Fitting a minibinder to an RH1 domain-containing protein

How can a small protein settle on a helical surface that mixes greasy side chains with acidic ones? It has to cover the nonpolar patches closely without stranding a charge or crowding a neighbour. That is the problem posed by this RH1 domain-containing protein from flatworms (Platyhelminthes).

Target sequence: MSLVGLREPLHPGTPTTSTVHHSATISNALGPPFITVLDVYDVAAAIGKDFETIIDKYGPDSITNLMPKVISVLEELEDYATRFESEDREIITLQAAVERLEAEKNERAEDQSRYEKVQIFNLFSL

Starting binder, a 65-residue minibinder: MSEEELREEFYEKAGEAVKKGAISARRVLRLLWYILMNPGIPREEAYKEAIEAIDEAMKELEEKQ

This is the structural model for those sequences.
């Protein structure tokens, strides 16, 4: 696989319509309620810099077995972050649709009530 | 450019590329693996190749916008 041929997933969506929808970030104790792909990158970059330091001091053999495991964990974490962001966008979309349908239902109920009142009024006014 | 300067450029460009959605954090990790564990070329050349891959991805993203 060439470095140019690597692909990445689509950007995931945001969380629910509640007043606060954040995830805890690995690098930010006061951050959003869920991890994002950028949070995964921040951690990956920090670990990468630490790996460079270790390799420079102790040679590449010092991390040969560790680095694939760390990459696998970070890949799994990115997959979760992508899915969380996508699921939150879907939730927001569905919540907006529910709100629209509820508003339409209330409008029909109010229109029916107004129609019935007008018919009663017309009946008595004629 | 020195290895240190290329390293700093790599991380700066990788971060921007991830932020814009041109590459994934997973791809950045695999580029780092290539750079750090590739015995066949100098690390400076590995950084240059990785930066070129990022630049190409950013160019492709910009052309689609």

Every structure and binding outcome here comes from computation, not experiment. Each candidate is made from, and compared with, the best design so far, called the parent. Substitutions are always in the binder, and the residues they are said to touch are the target's.

The starting binder has no reliable docking position, so no contacts can be assigned to its loop residue Ile23 or to Arg26 in helix 2. Is I23K with R26F predicted to gain affinity?

Result: No, predicted affinity falls. The placement remains uncertain, and neither substitution can be blamed separately.

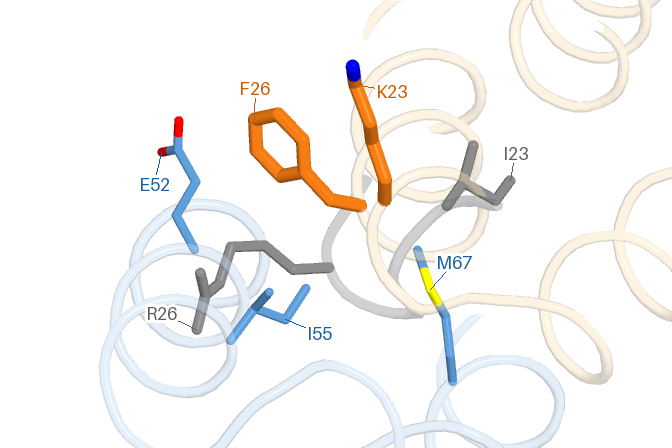
I23K and R26F near target Glu52, Ile55 and Met67, with the old binder laid onto the new pose; old side chains are gray, new ones orange and target residues blue. In every panel, a dashed line is a polar contact in that particular model; some don't hold up in repeat predictions, and the text doesn't count them.

Binder Arg27, in helix 2, also has no assignable partner. Is R27M likely to hurt the interaction?

Result: No, the predicted interaction stays about the same. Removing this charge leaves the docking unresolved, and the parent stays.

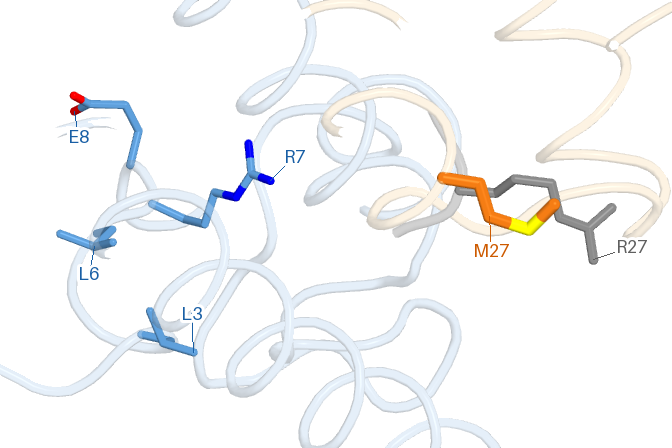
R27M with target Leu3, Leu6, Arg7 and Glu8.

Binder Leu29 and Met37 lie in helix 2, their contacts likewise unknown. Does L29D with M37L enhance modelled binding?

Result: No, it reduces modelled binding. An acid in place of leucine may remove useful nonpolar surface, but with paired substitutions and no trustworthy complex, that is a guess.

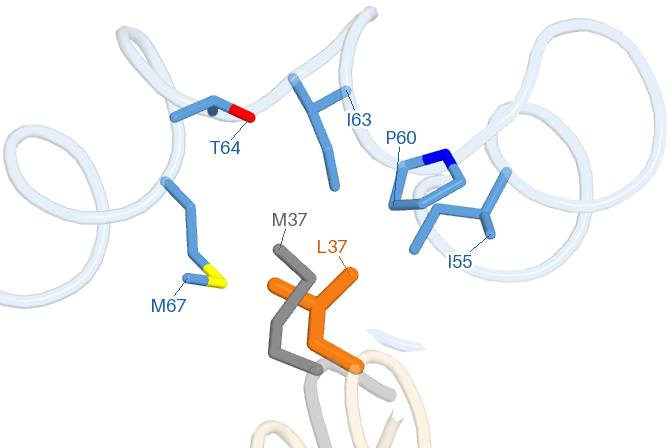
M37L with target Ile55, Pro60, Ile63, Thr64 and Met67.

Binder Lys19, in helix 1, has no established contact. If we swap in K19E, does the binder hold on any differently?

Result: Yes, it is predicted to hold on far better, and this candidate becomes the parent. The binder now docks in a defined way, though Glu19 only grazes Leu38. So light a contact does not explain the gain; the charge reversal may act indirectly.

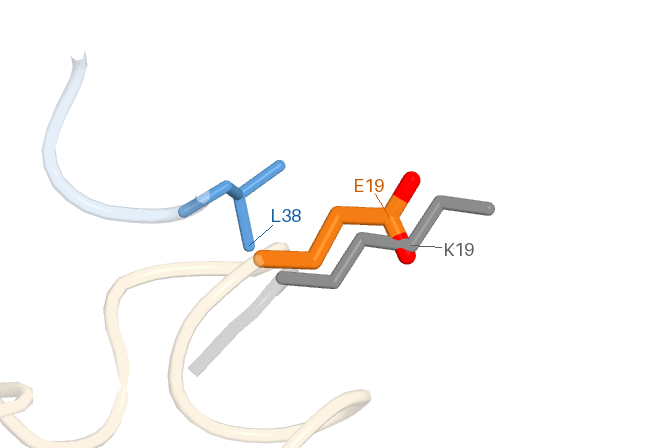
K19E with target Leu38.

Binder Ser24, in a loop, brushes Glu78, while Ala57 in helix 3 has no lasting partner. What should S24D with A57F do to binding strength?

Result: It is predicted to weaken it greatly. The defined docking disappears. Asp24 could be repelled by Glu78, or the bulky Phe57 could disturb the binder's fold; this pair cannot distinguish the two.

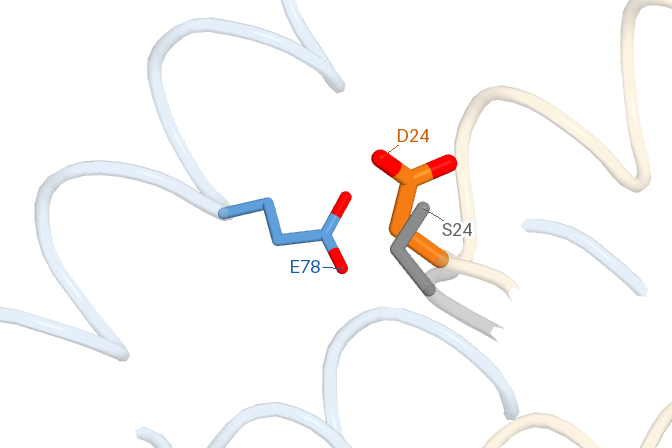
S24D with target Glu78.

Binder Leu36, in helix 2, rests against Glu52 and Met67. Does L36V weaken or strengthen the modelled grip?

Result: It weakens the modelled grip sharply, leaving no dependable placement. Valine is shorter and less at home in a helix, so it probably cannot fill the space leucine reaches.

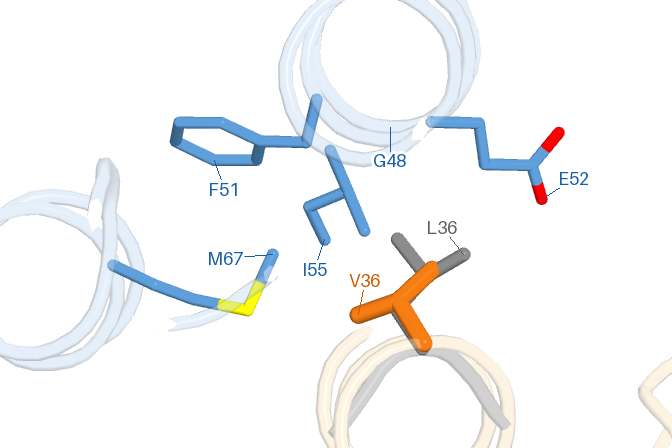
L36V with target Gly48, Phe51, Glu52, Ile55 and Met67.

In helix 2, binder Leu29 lies against Ala44, Ile71 and Leu74, and Trp33 covers Met67, Pro68 and Ile71. Is L29I with W33D predicted to gain affinity?

Result: Yes, predicted affinity improves, and both substitutions pass into the new parent. Ile29 keeps the same partners, while Asp33 touches only Ile71. Binder Val18 gains Val37, binder Leu36 trades Met67 for Ile55, and binder Met37 leaves Thr64. The helices may seat better, but neither substitution can take the credit alone.

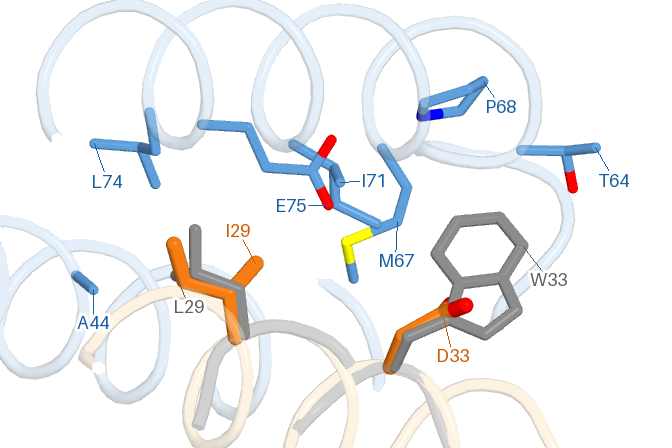
L29I and W33D with target Ala44, Met67, Pro68, Ile71 and Leu74.

Binder Ala25, in helix 2, fits against Val40 and Tyr41, its backbone hydrogen-bonded to Glu78. Arg43, in helix 3, forms salt bridges with Glu52 and Asp56. Is A25I with R43Q likely to hurt the interaction?

Result: Yes, it is predicted to hurt badly. Ile25 keeps the old contacts and adds packing with Val37 and Glu78, but Gln43 holds nothing steadily, and binder Val18 loses Val37 and Leu38. Lost charge pairing and crowding at position 25 are both plausible causes.

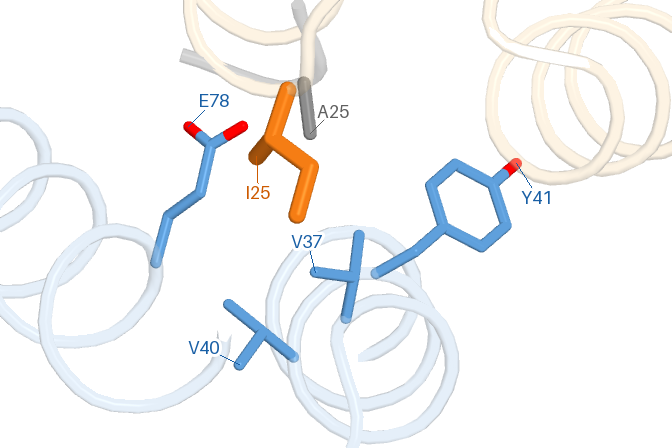
A25I with target Val37, Val40, Tyr41 and Glu78.

Binder Arg7, in helix 1, pairs with Glu52, and Arg43 pairs with Glu52 and Asp56. Does R7L with R43Q enhance modelled binding?

Result: No, it greatly reduces modelled binding, and the placement becomes uncertain. The likely reason is that this acidic patch loses its positive partners, though their separate shares are unknown.

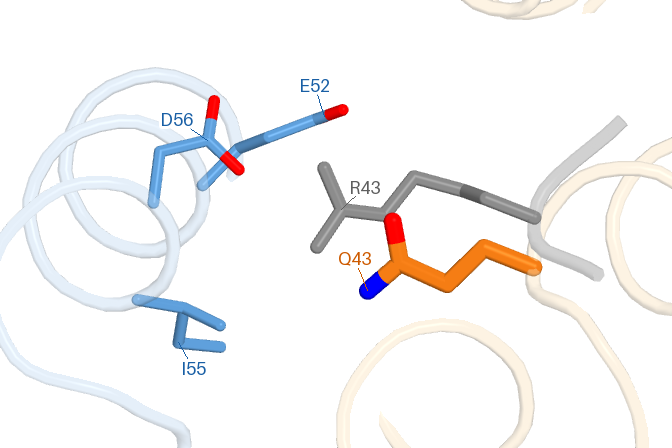
R43Q with target Glu52, Ile55 and Asp56.

Binder Leu32, in helix 2, makes only glancing contact with Ala44 and Gly48. If we swap in L32R, does the binder hold on any differently?

Result: Yes, its predicted hold is far weaker, with no clear docking position. These small target residues offer no countercharge, so a long, charged side chain is probably hard to bury here.

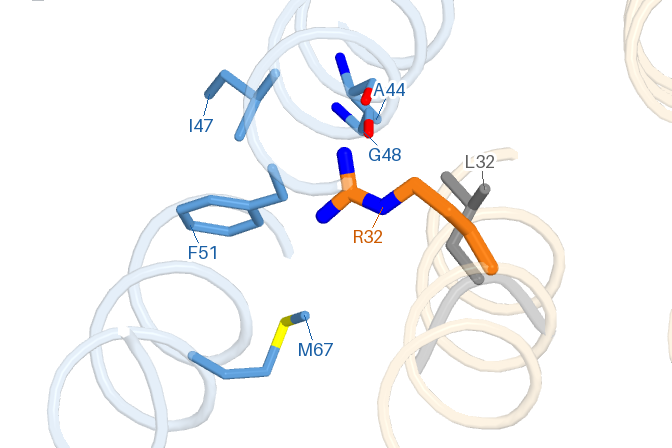
L32R laid onto the parent's pose, with target Ala44, Ile47, Gly48, Phe51 and Met67.

The parent still has Leu32 near Ala44 and Gly48, and Arg43 on Glu52 and Asp56. What should L32G with R43K do to binding strength?

Result: It is predicted to weaken it severely. No reliable complex emerges. Glycine may leave a cavity and loosen the helix, while lysine keeps the charge but may bridge the acids less well. Either could be responsible.

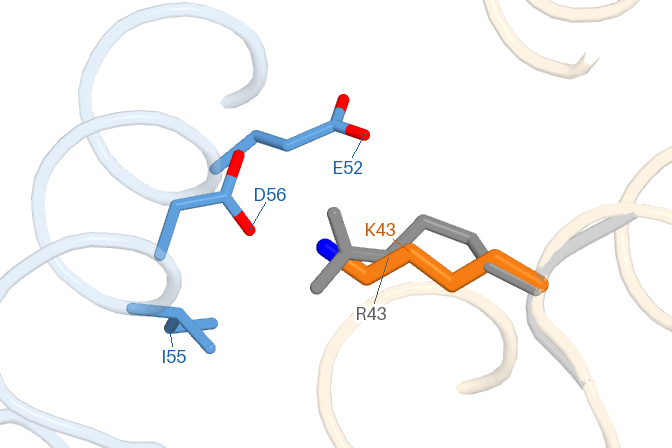
R43K laid onto the parent's pose, with target Glu52, Ile55 and Asp56.

Binder Ala14, in helix 1, sits against Tyr41. Does A14M weaken or strengthen the modelled grip?

Result: It weakens the modelled grip greatly. Met14 still touches Tyr41, but binder Val18 loses Val37 while binder Met37 regains Thr64. The longer side chain probably pushes helix 1 out of its close fit.

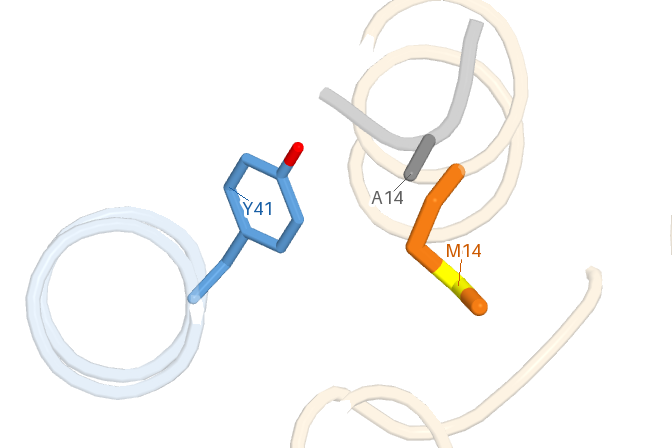
A14M with target Tyr41.

Consider binder Leu32 again, lightly touching Ala44 and Gly48. Is L32I predicted to gain affinity?

Result: Yes, predicted affinity improves, and this candidate becomes the parent. Ile32 skims Ala44, Ala45 and Gly48. Binder Ala25 now packs against Glu78 and binder Leu36 against Phe51, while binder Met37 leaves Pro60. Isoleucine keeps the nonpolar bulk that arginine and glycine would not supply, and its branching may let helix 2 settle better.

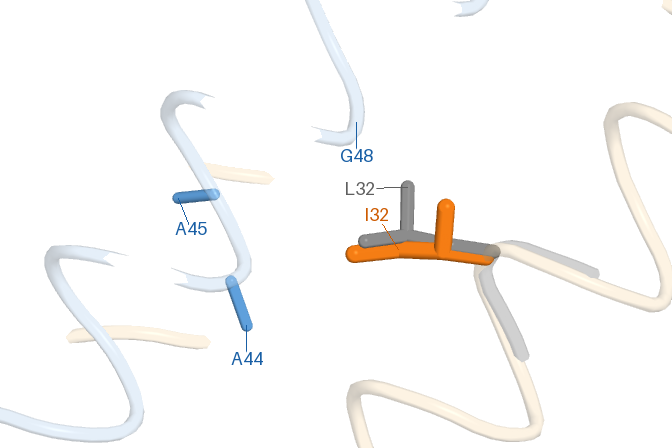
L32I with target Ala44, Ala45 and Gly48.

Binder Arg26 forms salt bridges with Glu75 and Asp79 and hydrogen-bonds to the backbone of Glu75, while its own backbone bonds to Glu78. Is R26I likely to hurt the interaction?

Result: No, the predicted interaction is about the same, so the parent stays. Ile26 keeps the backbone bond to Glu78 and lies against Ile71, Leu74 and Glu75, with small rearrangements along helix 2. Nonpolar packing apparently makes up for the lost salt bridges.

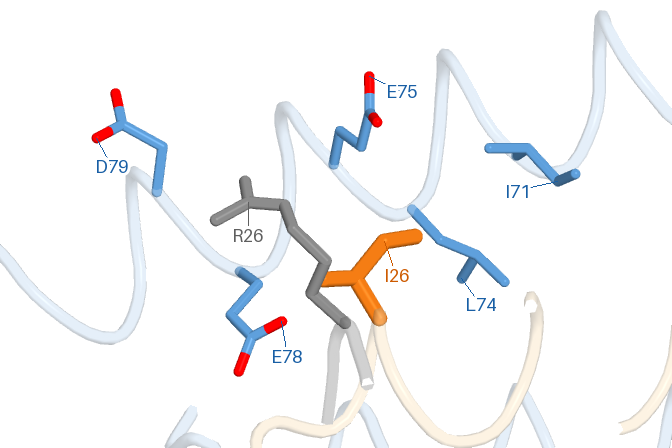
R26I with target Ile71, Leu74, Glu75, Glu78 and Asp79.

Binder Tyr11, in helix 1, lies over Ala45 and Lys49 and makes a backbone hydrogen bond to Tyr41. Does Y11R enhance modelled binding?

Result: No, it reduces modelled binding sharply. Arg11 keeps the hydrogen bond but not the packing. Binder Ala25 and Arg26 lose their backbone bonds to Glu78, and binder Leu36 moves from Phe51 to Gly48. The ring probably helps position the whole binder.

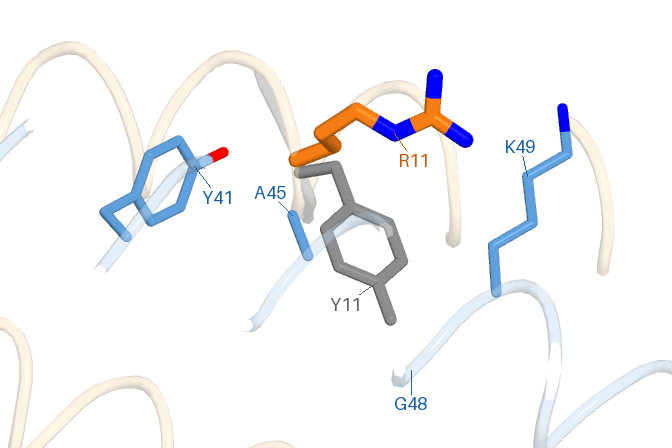
Y11R with target Tyr41, Ala45, Gly48 and Lys49.

Binder Glu3, in helix 1, sits near the like-charged Glu52, and Tyr34, in helix 2, has no lasting partner. If we swap in E3L with Y34W, does the binder hold on any differently?

Result: Not really; the predicted hold is much as before, and the parent stays. Neither new residue engages the target steadily, which suggests that the repulsion at position 3 costs little.

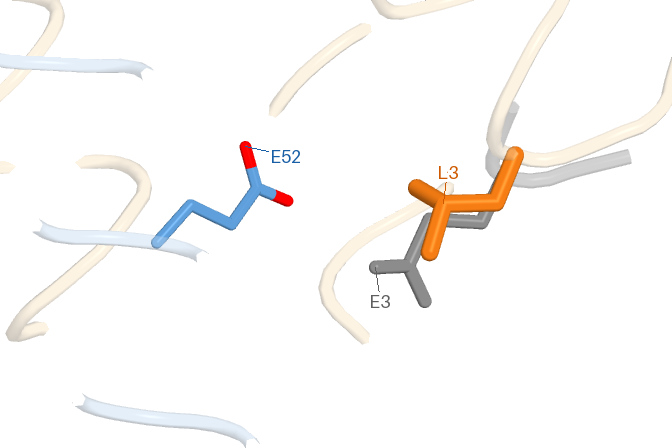
E3L with target Glu52.

Binder Gly15, in helix 1, hydrogen-bonds through its backbone to Tyr41. What should G15R do to binding strength?

Result: Little or nothing is predicted to change, so the parent is kept. Arg15 lies against Leu38 and Tyr41 and forms a salt bridge with Asp42, but the backbone bond is gone. The new contacts may merely replace the old one.

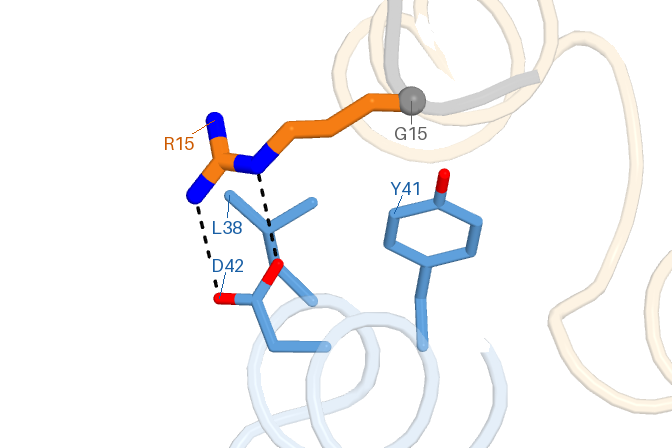
G15R with target Leu38, Tyr41 and Asp42.

Binder Glu3 lies near Glu52, with which binder Arg7 forms a salt bridge. Does E3L with R7L weaken or strengthen the modelled grip?

Result: Neither; the modelled grip is essentially unchanged, and the parent stays. Leu3 grazes Glu52, Leu7 rests on Lys49 and Glu52, and binder Ile32 packs against Ala44. Binder Val18 and Glu19 lose Leu38, and binder Ala25 loses its bond to Glu78. Since Arg7 is dispensable here, suspicion for the earlier R7L with R43Q loss falls on position 43, although the parents differ.

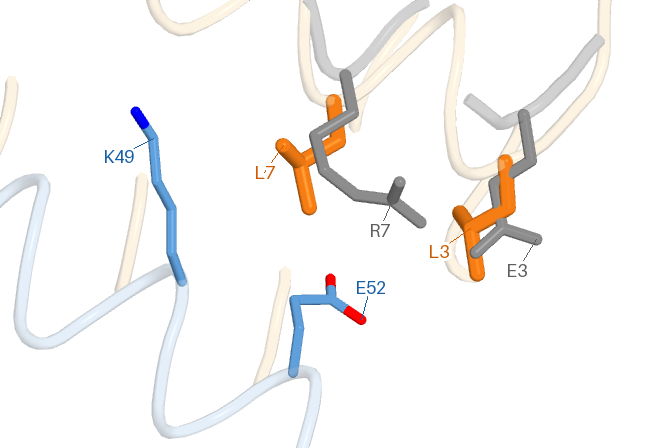
E3L and R7L with target Lys49 and Glu52.

Binder Tyr11 still covers Ala45 and Lys49, its backbone bonded to Tyr41. Is Y11N predicted to gain affinity?

Result: No, predicted affinity drops steeply. Asn11 keeps only the hydrogen bond, while binder Glu19 loses Leu38 and binder Leu36 loses Phe51. Neutral asparagine suffers as charged arginine does, so the missing ring is the likelier cause than charge.

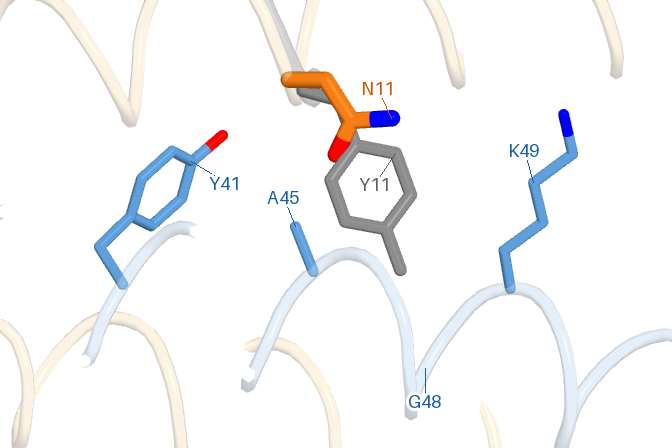
Y11N with target Tyr41, Ala45, Gly48 and Lys49.

The best design overall carries K19E, L29I, L32I and W33D. It has a confidently modelled interface and is predicted to bind far better than the starting binder.

Final sequence: MSEEELREEFYEKAGEAVEKGAISARRVIRLIDYILMNPGIPREEAYKEAIEAIDEAMKELEEKQ

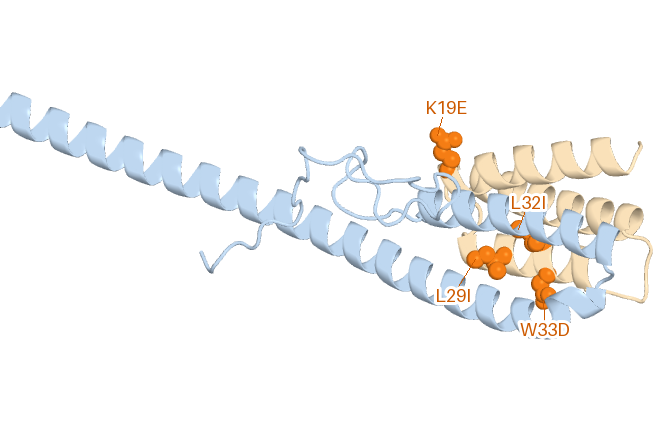
The final complex, with the target pale blue, the binder pale orange and the side chains that differ from the start as orange spheres.

What does this target want from a binder? On helix 1, the predictions favor tyrosine at position 11 over target Ala45 and Lys49, and a small residue at 14 against target Tyr41, with binder Val18 packing alongside. They favor glutamate over lysine at 19, for reasons the contacts leave open.

On helix 2, they favor nonpolar side chains of the proper shape: isoleucine at 32, and leucine at 36 reaching target Phe51 and Ile55. Isoleucine at 29, against target Ala44, Ile71 and Leu74, is favored together with aspartate at 33. Arginine at 43, facing target Glu52 and Asp56, looks worth keeping, as does alanine at 25 with its backbone bond to target Glu78, though neither is tested alone.

Positions 3, 7, 15, 26 and 34 tolerate the substitutions tried on the docked binder, without predicted gain. The predictions argue against losing the ring at 11, adding bulk at 14, placing a positive charge at 32 or shortening the side chain at 36.